The target is antibiotic biosynthesis monooxygenase from Gammaproteobacteria.

Target sequence: MQILEGLEAPYYAVIFSARASADQTDYETTIGRMLELVADMPGFLGVESAHDESGEVVVSYWRDEDAILGWKRHVEHRAAQQRGRAQWYDAYAVRVARVERSYTFFAASG

Starting minibinder sequence: SETLPDLLVRLLREVKSVESDDEFERFRQRAQREFEEVVRRRGGEPTAQDRRLFQLAMFLAGLIFAALQAARRAAQQ

Modelled complex:
């Protein structure tokens, strides 16, 4: 996982969490391909993600609350559709947080 | 035939051209149908990984759409 440098607060984090699956083949590669398509979006500050046998976490960072608010409406709409198609969905969580303060540390490389 | 990973990447490219809430709703419905068809052509039911990847893809599609909408609104002010 690459740790992002020097994000100046305040900013917004959108946190996606999901349970692990038994099939791990090509999973990390597919996630990477999808995240590349977010990288040049307006207001995008970066992404940090981790995946292992226990689960998956993807945290995207954004400058502006407005993009996140529009997205929140779409999440609520999707929940109604998911109830009618349970065989096509698994449990996940999405959380939105405003980051008030942040600190980073990078050891010398060598 | 198109694999699930390739479908998901294609959908994330296509969502960048979606400009209105009505278009996005139609996009979501089409994406759902295409996901179901890829799984059915492969034979059987969606796995937990299939569902998780599709859910992440649709989450990201929503973020891309919302970010581009916000940028378009700002450019018109």
């Amino acid at each position: 996982m690459q740790i992002l440098e020097g994000l100046e607060a305040p900013y917004y984090a959108v946190i996606f969490s999901a349970r692990a699956s038994a099939d791990q083949t090509d999973y990390e590669t597919t996630i990477g391909r999808m995240l590349e398509l977010v990288a040049d979006m307006p207001g995008f500050l970066g992404v940090e993600s981790a995946h292992d046998e226990s689960g998956e976490v993807v945290v995207s960072y954004w400058r502006d609350e407005d993009a996140i608010l529009g997205w929140k409406r779409h999440v609520e709409h999707r929940a109604a559709q998911q109830r009618g198609r349970a065989q096509w969905y698994d449990a996940y969580a999405v959380r939105v947080a405003r980051v008030e303060r942040s600190y980073t540390f990078f050891a010398a490389s060598g | 035939s198109e694999t699930l990973p390739d479908l998901l990447v294609r959908l994330l490219r296509e969502v960048k051209s979606v400009e209105s809430d009505d278009e996005f709703e139609r996009f979501r419905q089409r994406a759902q149908r295409e996901f179901e068809e890829v799984v059915r052509r492969r034979g059987g039911e969606p796995t937990a990984q299939d569902r998780r990847l599709f859910q992440l893809a649709m989450f990201l599609a929503g973020l891309i759409f919302a970010a581009l909408q916000a940028a378009r609104r700002a450019a018109q002010q």

All structures and binding effects described here are computed predictions rather than measurements.

The first mutant carries Leu56→Glu in the binder's third helix and is predicted to be very harmful. The leucine sits among the target's Phe16, Ile31, Met34 and Val58, whereas with glutamate the binder cannot be placed reliably. The likely cause is the cost of burying a charge in a hydrophobic patch. The starting design remains the running best.

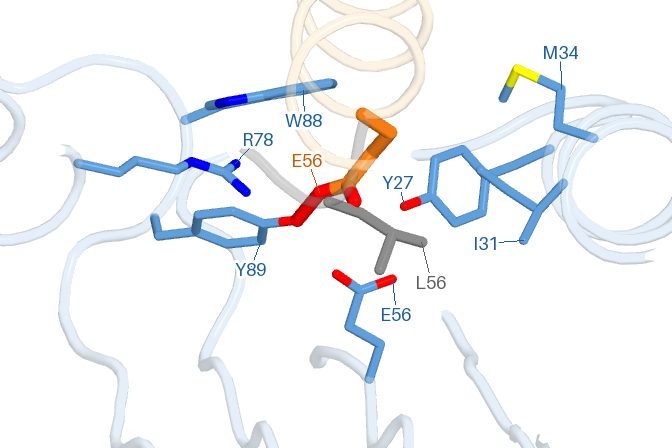
Leu56→Glu, with the old side chain in gray, the new one in orange and target residues, including Ile31 and Met34, in blue. In every panel, a dashed line is a polar contact in that particular model; the discussion ignores those that don't recur across predictions.

Gln49→Asn, near the start of helix 3, is predicted to be beneficial. Glutamine rests against the target's Tyr27, while asparagine meets Asp23 and hydrogen bonds to the backbone of Thr25. Shortening the side chain by one carbon seems to position its amide better for this target loop, although binder Val39 loses contact with target Trp88. Asn49 is carried forward.

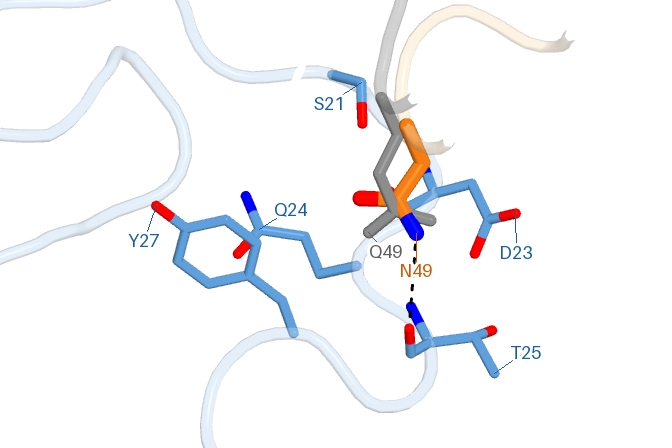
Gln49→Asn beside target Asp23, Thr25 and Tyr27.

Combining Asp6→Glu in helix 1 with Glu25→Ile in helix 2 is predicted to be deleterious. Asp6 forms a salt bridge with target Arg33, and Glu25 only grazes target His74 and Arg78. Neither new residue holds a lasting contact. The lost bridge is a plausible cause, though the two effects cannot be separated, and both replacements are dropped.

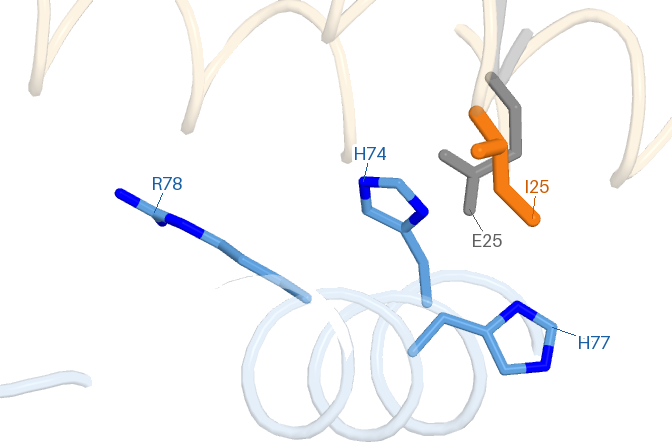
Glu25→Ile near target His74, His77 and Arg78.

The helix 3 pair Leu53→Ala and Leu68→Gly is predicted to be strongly harmful. Leu53 covers the target's Tyr27 and Thr30, and Leu68 covers its Met41 and Pro42. The small substitutes hardly reach the target, and binder Asn49 loses its hydrogen bond. Reduced packing, perhaps compounded by glycine's tendency to loosen helices, could explain the result. Both leucines stay.

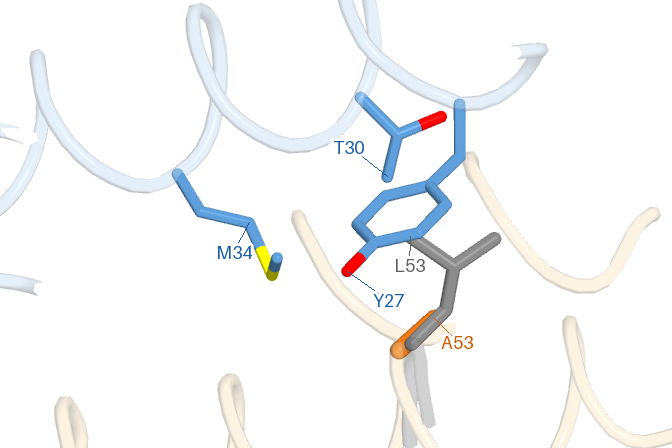
Leu53→Ala with target Tyr27, Thr30 and Met34.

Ala48→Leu, at the beginning of helix 3, is predicted to be harmful. Alanine just brushes target Ser21 and Asp90, while leucine presses against both and against Ala20. Next door, binder Asn49 shifts from target Asp23 to Tyr27. A bulky hydrophobic group may fit this largely polar edge poorly despite the added contact, and Ala48 is retained.

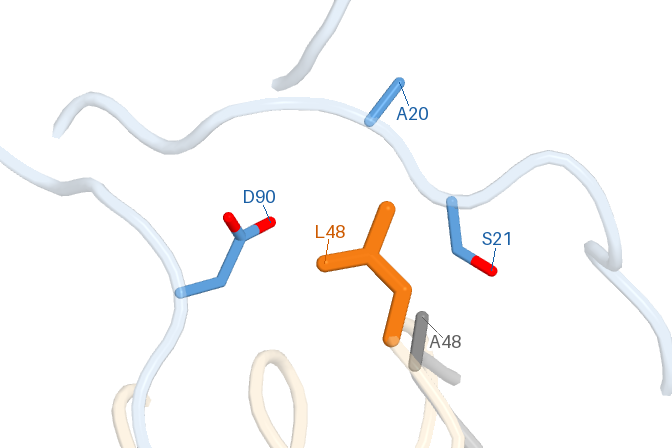
Ala48→Leu with target Ala20, Ser21 and Asp90.

In helix 1, Arg13→Tyr is predicted to be neutral. Arginine lies against target Leu37, which tyrosine only skims, and binder Val9 also loses touch with that leucine. These particular contacts appear to contribute little. With nothing gained, the running best keeps Arg13.

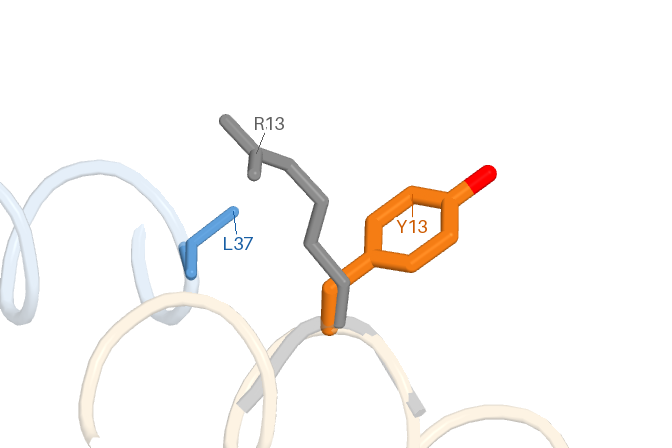
Arg13→Tyr next to target Leu37.

Together, Ala48→Ser and Leu68→Tyr are predicted to be highly deleterious. Serine gains hydrogen bonds to target Ser21. Tyrosine keeps the contact with target Pro42 but gives up Met41, and binder Lys16 loses both Met41 and its salt bridge to target Asp40. Disruption around Met41 may outweigh the new hydrogen bonds, and neither replacement is kept.

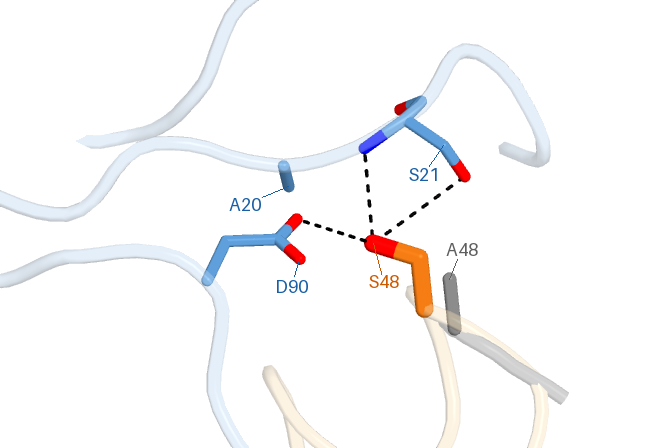
Ala48→Ser beside target Ala20, Ser21 and Asp90.

A mutant with Leu60→Pro and Ala66→Ile is predicted to be severely harmful. In the running best, Leu60 nestles against target Met34, Leu35 and Val38, and Ala66 against target Ala67 and Trp71. The mutant yields no trustworthy arrangement of the complex and is discarded. Proline probably distorts the middle of helix 3, though crowding by isoleucine could contribute.

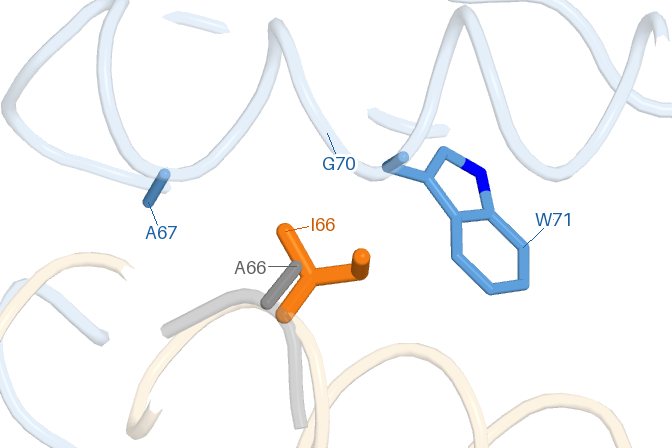
Ala66→Ile facing target Ala67, Gly70 and Trp71.

Arg28→Gln in helix 2, paired with Ala57→Met in helix 3, is predicted to be helpful. Methionine settles onto target Met34, which alanine scarcely reaches, and binder Phe65 gains contact with target His74. Glutamine, like arginine, only brushes the target, but it removes a positive charge near target Arg78. Better packing, less repulsion or both may be responsible. Both replacements enter the running best.

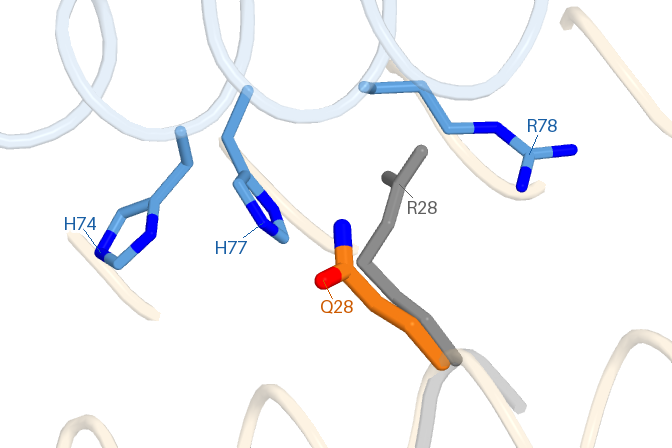
Arg28→Gln near target His74, His77 and Arg78.

The next mutant, Gln29→Glu in helix 2 with Arg51→Ile in helix 3, is predicted to be beneficial. Gln29 has no stable partner, whereas glutamate hydrogen bonds to target His77. Isoleucine keeps arginine's contact with target Trp88 and adds Tyr89. Elsewhere, binder Asp21 bonds to target His74, and binder Asp22 and Glu25 form salt bridges with target Arg73, while helix 3 loses its packing against target Trp71. Charge matching and hydrophobic contact could each contribute, and the pair is carried forward.

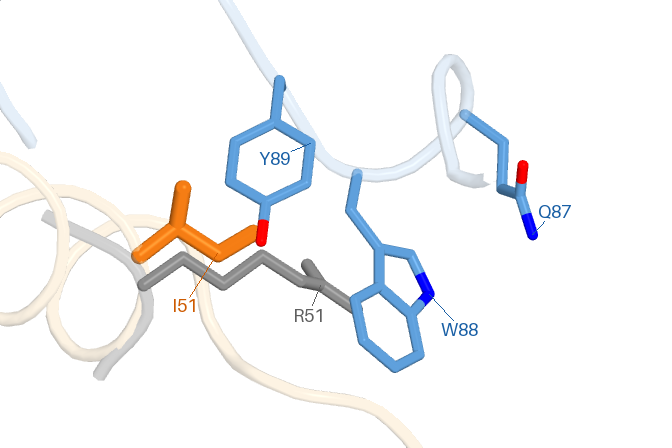
Arg51→Ile beside target Gln87, Trp88 and Tyr89.

Introducing Asp21→Tyr and Leu53→Phe is predicted to be deleterious. Tyrosine still leans on target His74 but lacks aspartate's hydrogen bond to it and its salt bridge to target Arg73. Phenylalanine preserves leucine's contacts and adds target Ile31. The lost polar interactions may be the cost, or the ring may fit less well than leucine. The running best is unchanged.

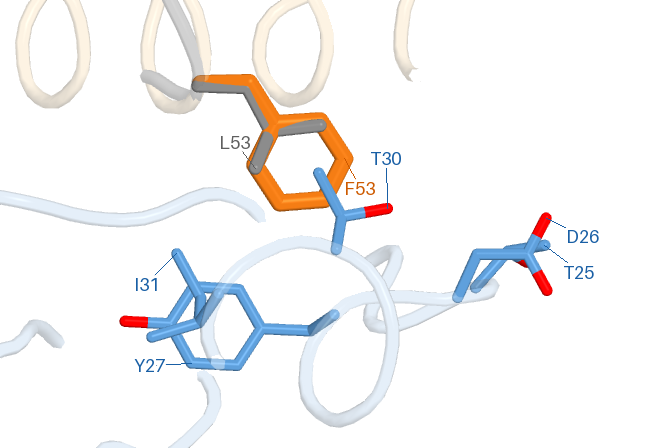
Leu53→Phe among target Tyr27, Thr30 and Ile31.

Pro46→Tyr, in the loop before helix 3, and Gln55→Tyr, within that helix, are jointly predicted to be very harmful. Proline rests on target Trp88, which its replacement hardly meets, while position 55 stays against target Tyr89. The salt bridges from helix 2 to target Arg73 also vanish, suggesting that the added bulk or a looser loop shifts the binder. The pair is set aside.

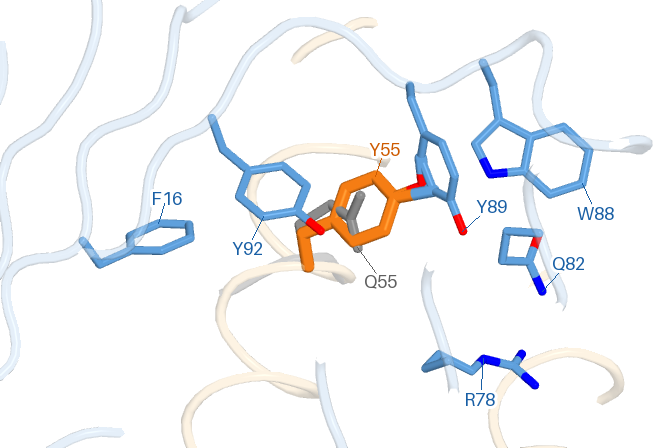
Gln55→Tyr with target Phe16, Trp88, Tyr89 and Tyr92.

Toward the end of helix 3, Leu68→Phe with Ala70→Asn is predicted to be harmful. Phenylalanine retains target Met41 and Pro42, and asparagine adds target Ala67 to the existing contact with Asp66. These local contacts do not explain the outcome, but binder Lys16 loses its packing against target Leu37 and Met41, which may matter. Neither replacement is adopted.

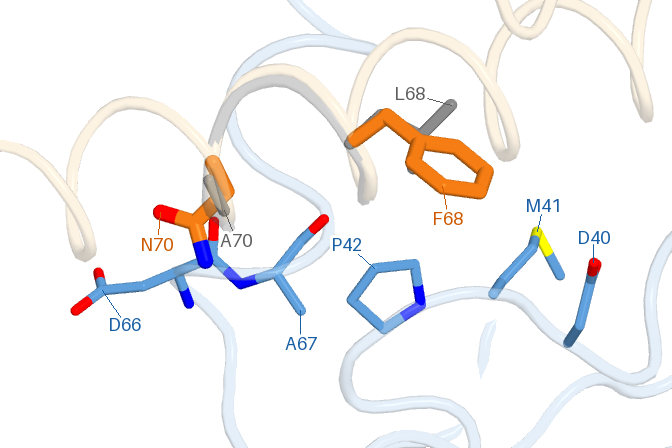
Leu68→Phe and Ala70→Asn with target Met41, Pro42, Asp66 and Ala67.

The double replacement Gln28→Met and Gln55→Met is predicted to be deleterious. In the running best, Gln28 now hydrogen bonds to target His77 and the backbone of His74, which a methionine side chain cannot do in the same way. Met55 adds target Phe16 and Tyr92 to glutamine's contact with Tyr89. That packing apparently fails to offset a weakened polar network along helix 2, so both glutamines remain.

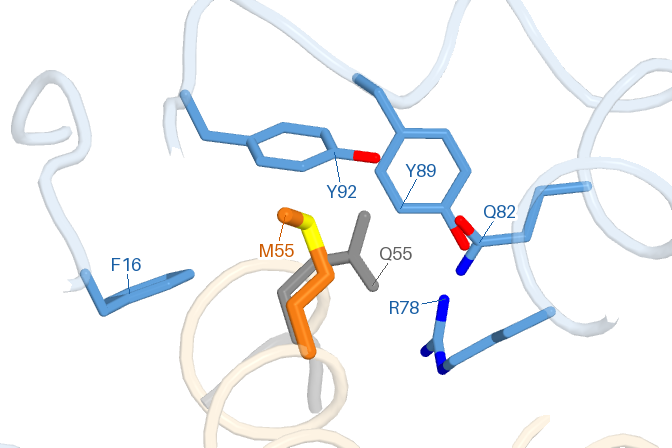
Gln55→Met among target Phe16, Tyr89 and Tyr92.

Glu45→Val in the binder's loop, made with Leu53→Tyr, is predicted to be strongly deleterious. Valine forfeits glutamate's hydrogen bond to target Trp88. Tyrosine bonds to the backbone of target Tyr27 and trades Thr30 for Ile31, while binder Asn49 loses its bond to target Thr25. Either lost hydrogen bond could be important, and the mutant is not kept.

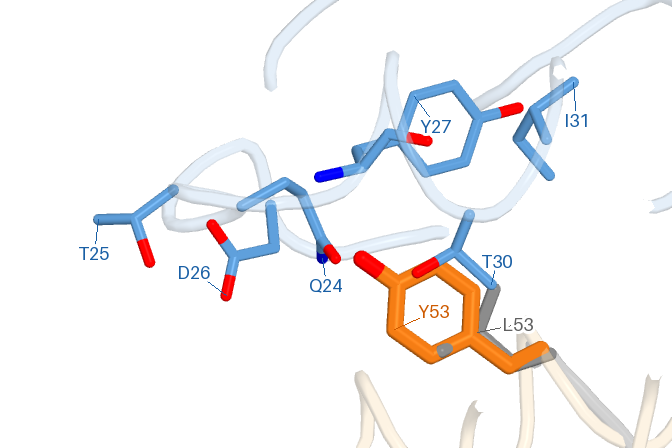
Leu53→Tyr near target Thr25, Tyr27, Thr30 and Ile31.

Lys16→Glu in helix 1 plus Leu63→His in helix 3 is predicted to be highly harmful. Lysine hydrogen bonds to the backbone of target Leu37, lies along Met41 and pairs with Asp40, whereas glutamate makes only glancing contact. Histidine keeps leucine's partners, target Val14 and Trp62, but puts a polar ring against them. Charge repulsion and buried polarity are both reasonable explanations. Lys16 and Leu63 stay.

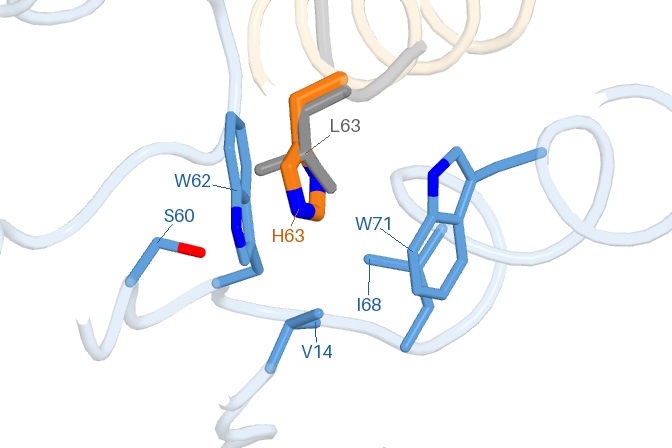
Leu63→His with target Val14, Trp62 and Trp71.

On its own, Asp22→Ser in helix 2 is predicted to be harmless. Serine finds no regular partner, and the salt bridges from binder positions 22 and 25 to target Arg73 disappear. They may be dispensable, or offset by new contacts such as binder Ala66 against target Gly70 and Trp71. The running best retains Asp22.

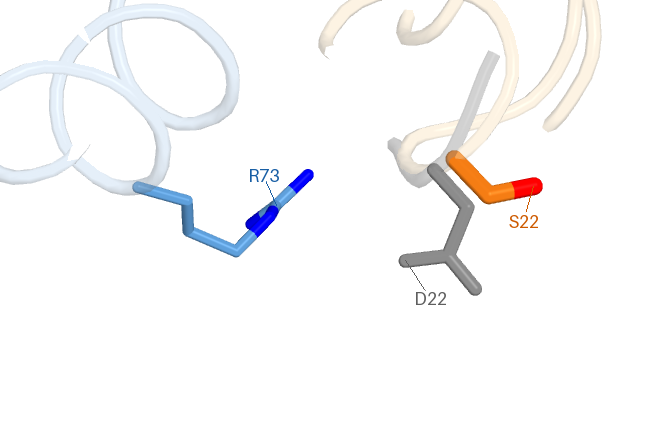
Asp22→Ser beside target Arg73.

Pairing Gln32→Val in helix 2 with the reversion Asn49→Gln is predicted to be very deleterious. Valine touches target Arg85 but loses glutamine's hydrogen bonds to Arg78 and Tyr89. Gln49 returns to target Tyr27 and bonds to the backbone of Asp23 instead of Thr25. The earlier single replacement at position 49 suggests that the reversion bears part of the cost, and the lost bonds at position 32 may add to it. Both are dropped.

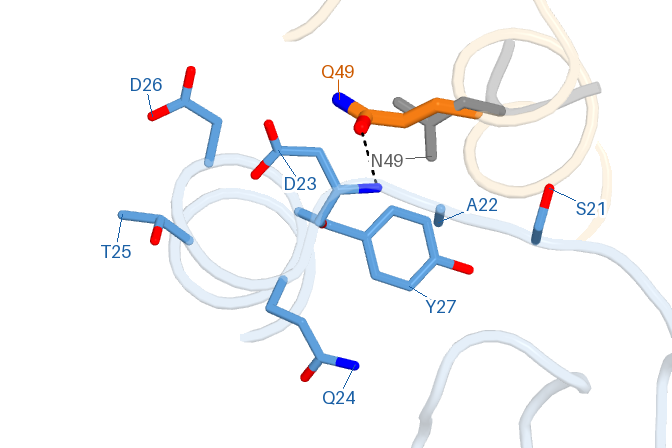
Asn49→Gln along target Asp23, Gln24, Thr25 and Tyr27.

The overall best design carries Arg28→Gln, Gln29→Glu, Gln49→Asn, Arg51→Ile and Ala57→Met. Together they are predicted to be highly beneficial relative to the start, and the interface is modelled with confidence.

Final sequence: SETLPDLLVRLLREVKSVESDDEFERFQERAQREFEEVVRRRGGEPTANDIRLFQLMMFLAGLIFAALQAARRAAQQ

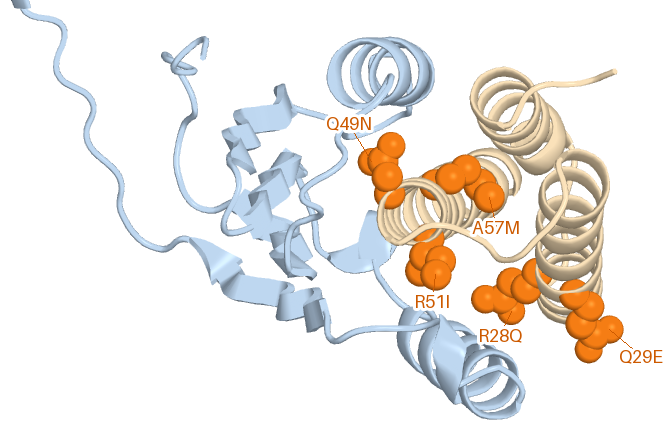
The whole final complex, with the target in pale blue, the binder in pale orange and the side chains that differ from the start as orange spheres.

Against this target, the predictions favor a hydrophobic face on binder helix 3. Leu56, Met57 and Leu60 gather around target Met34, Phe59 and Leu63 meet the target's strands, and Ile51 rests on target Trp88 and Tyr89. Leucine also appears preferable at binder positions 53 and 68, although the smaller and aromatic alternatives are tested only in pairs.

Around that face, the predictions favor polar side chains of suitable length and charge. The clearest case is binder Asn49, a short amide reaching the backbone of target Thr25. Paired replacements also support Asp6 opposite target Arg33, Lys16 opposite target Asp40, and acids or amides at binder positions 21, 28, 29 and 32 along the target helix bearing Arg73, His74, His77 and Arg78. Binder positions 13 and 22 each tolerate the replacement tried. The predictions argue against a buried charge at position 56, hydrophobic bulk at 48, probably proline or glycine within helix 3, and extra contact gained at the expense of an established network of hydrogen bonds.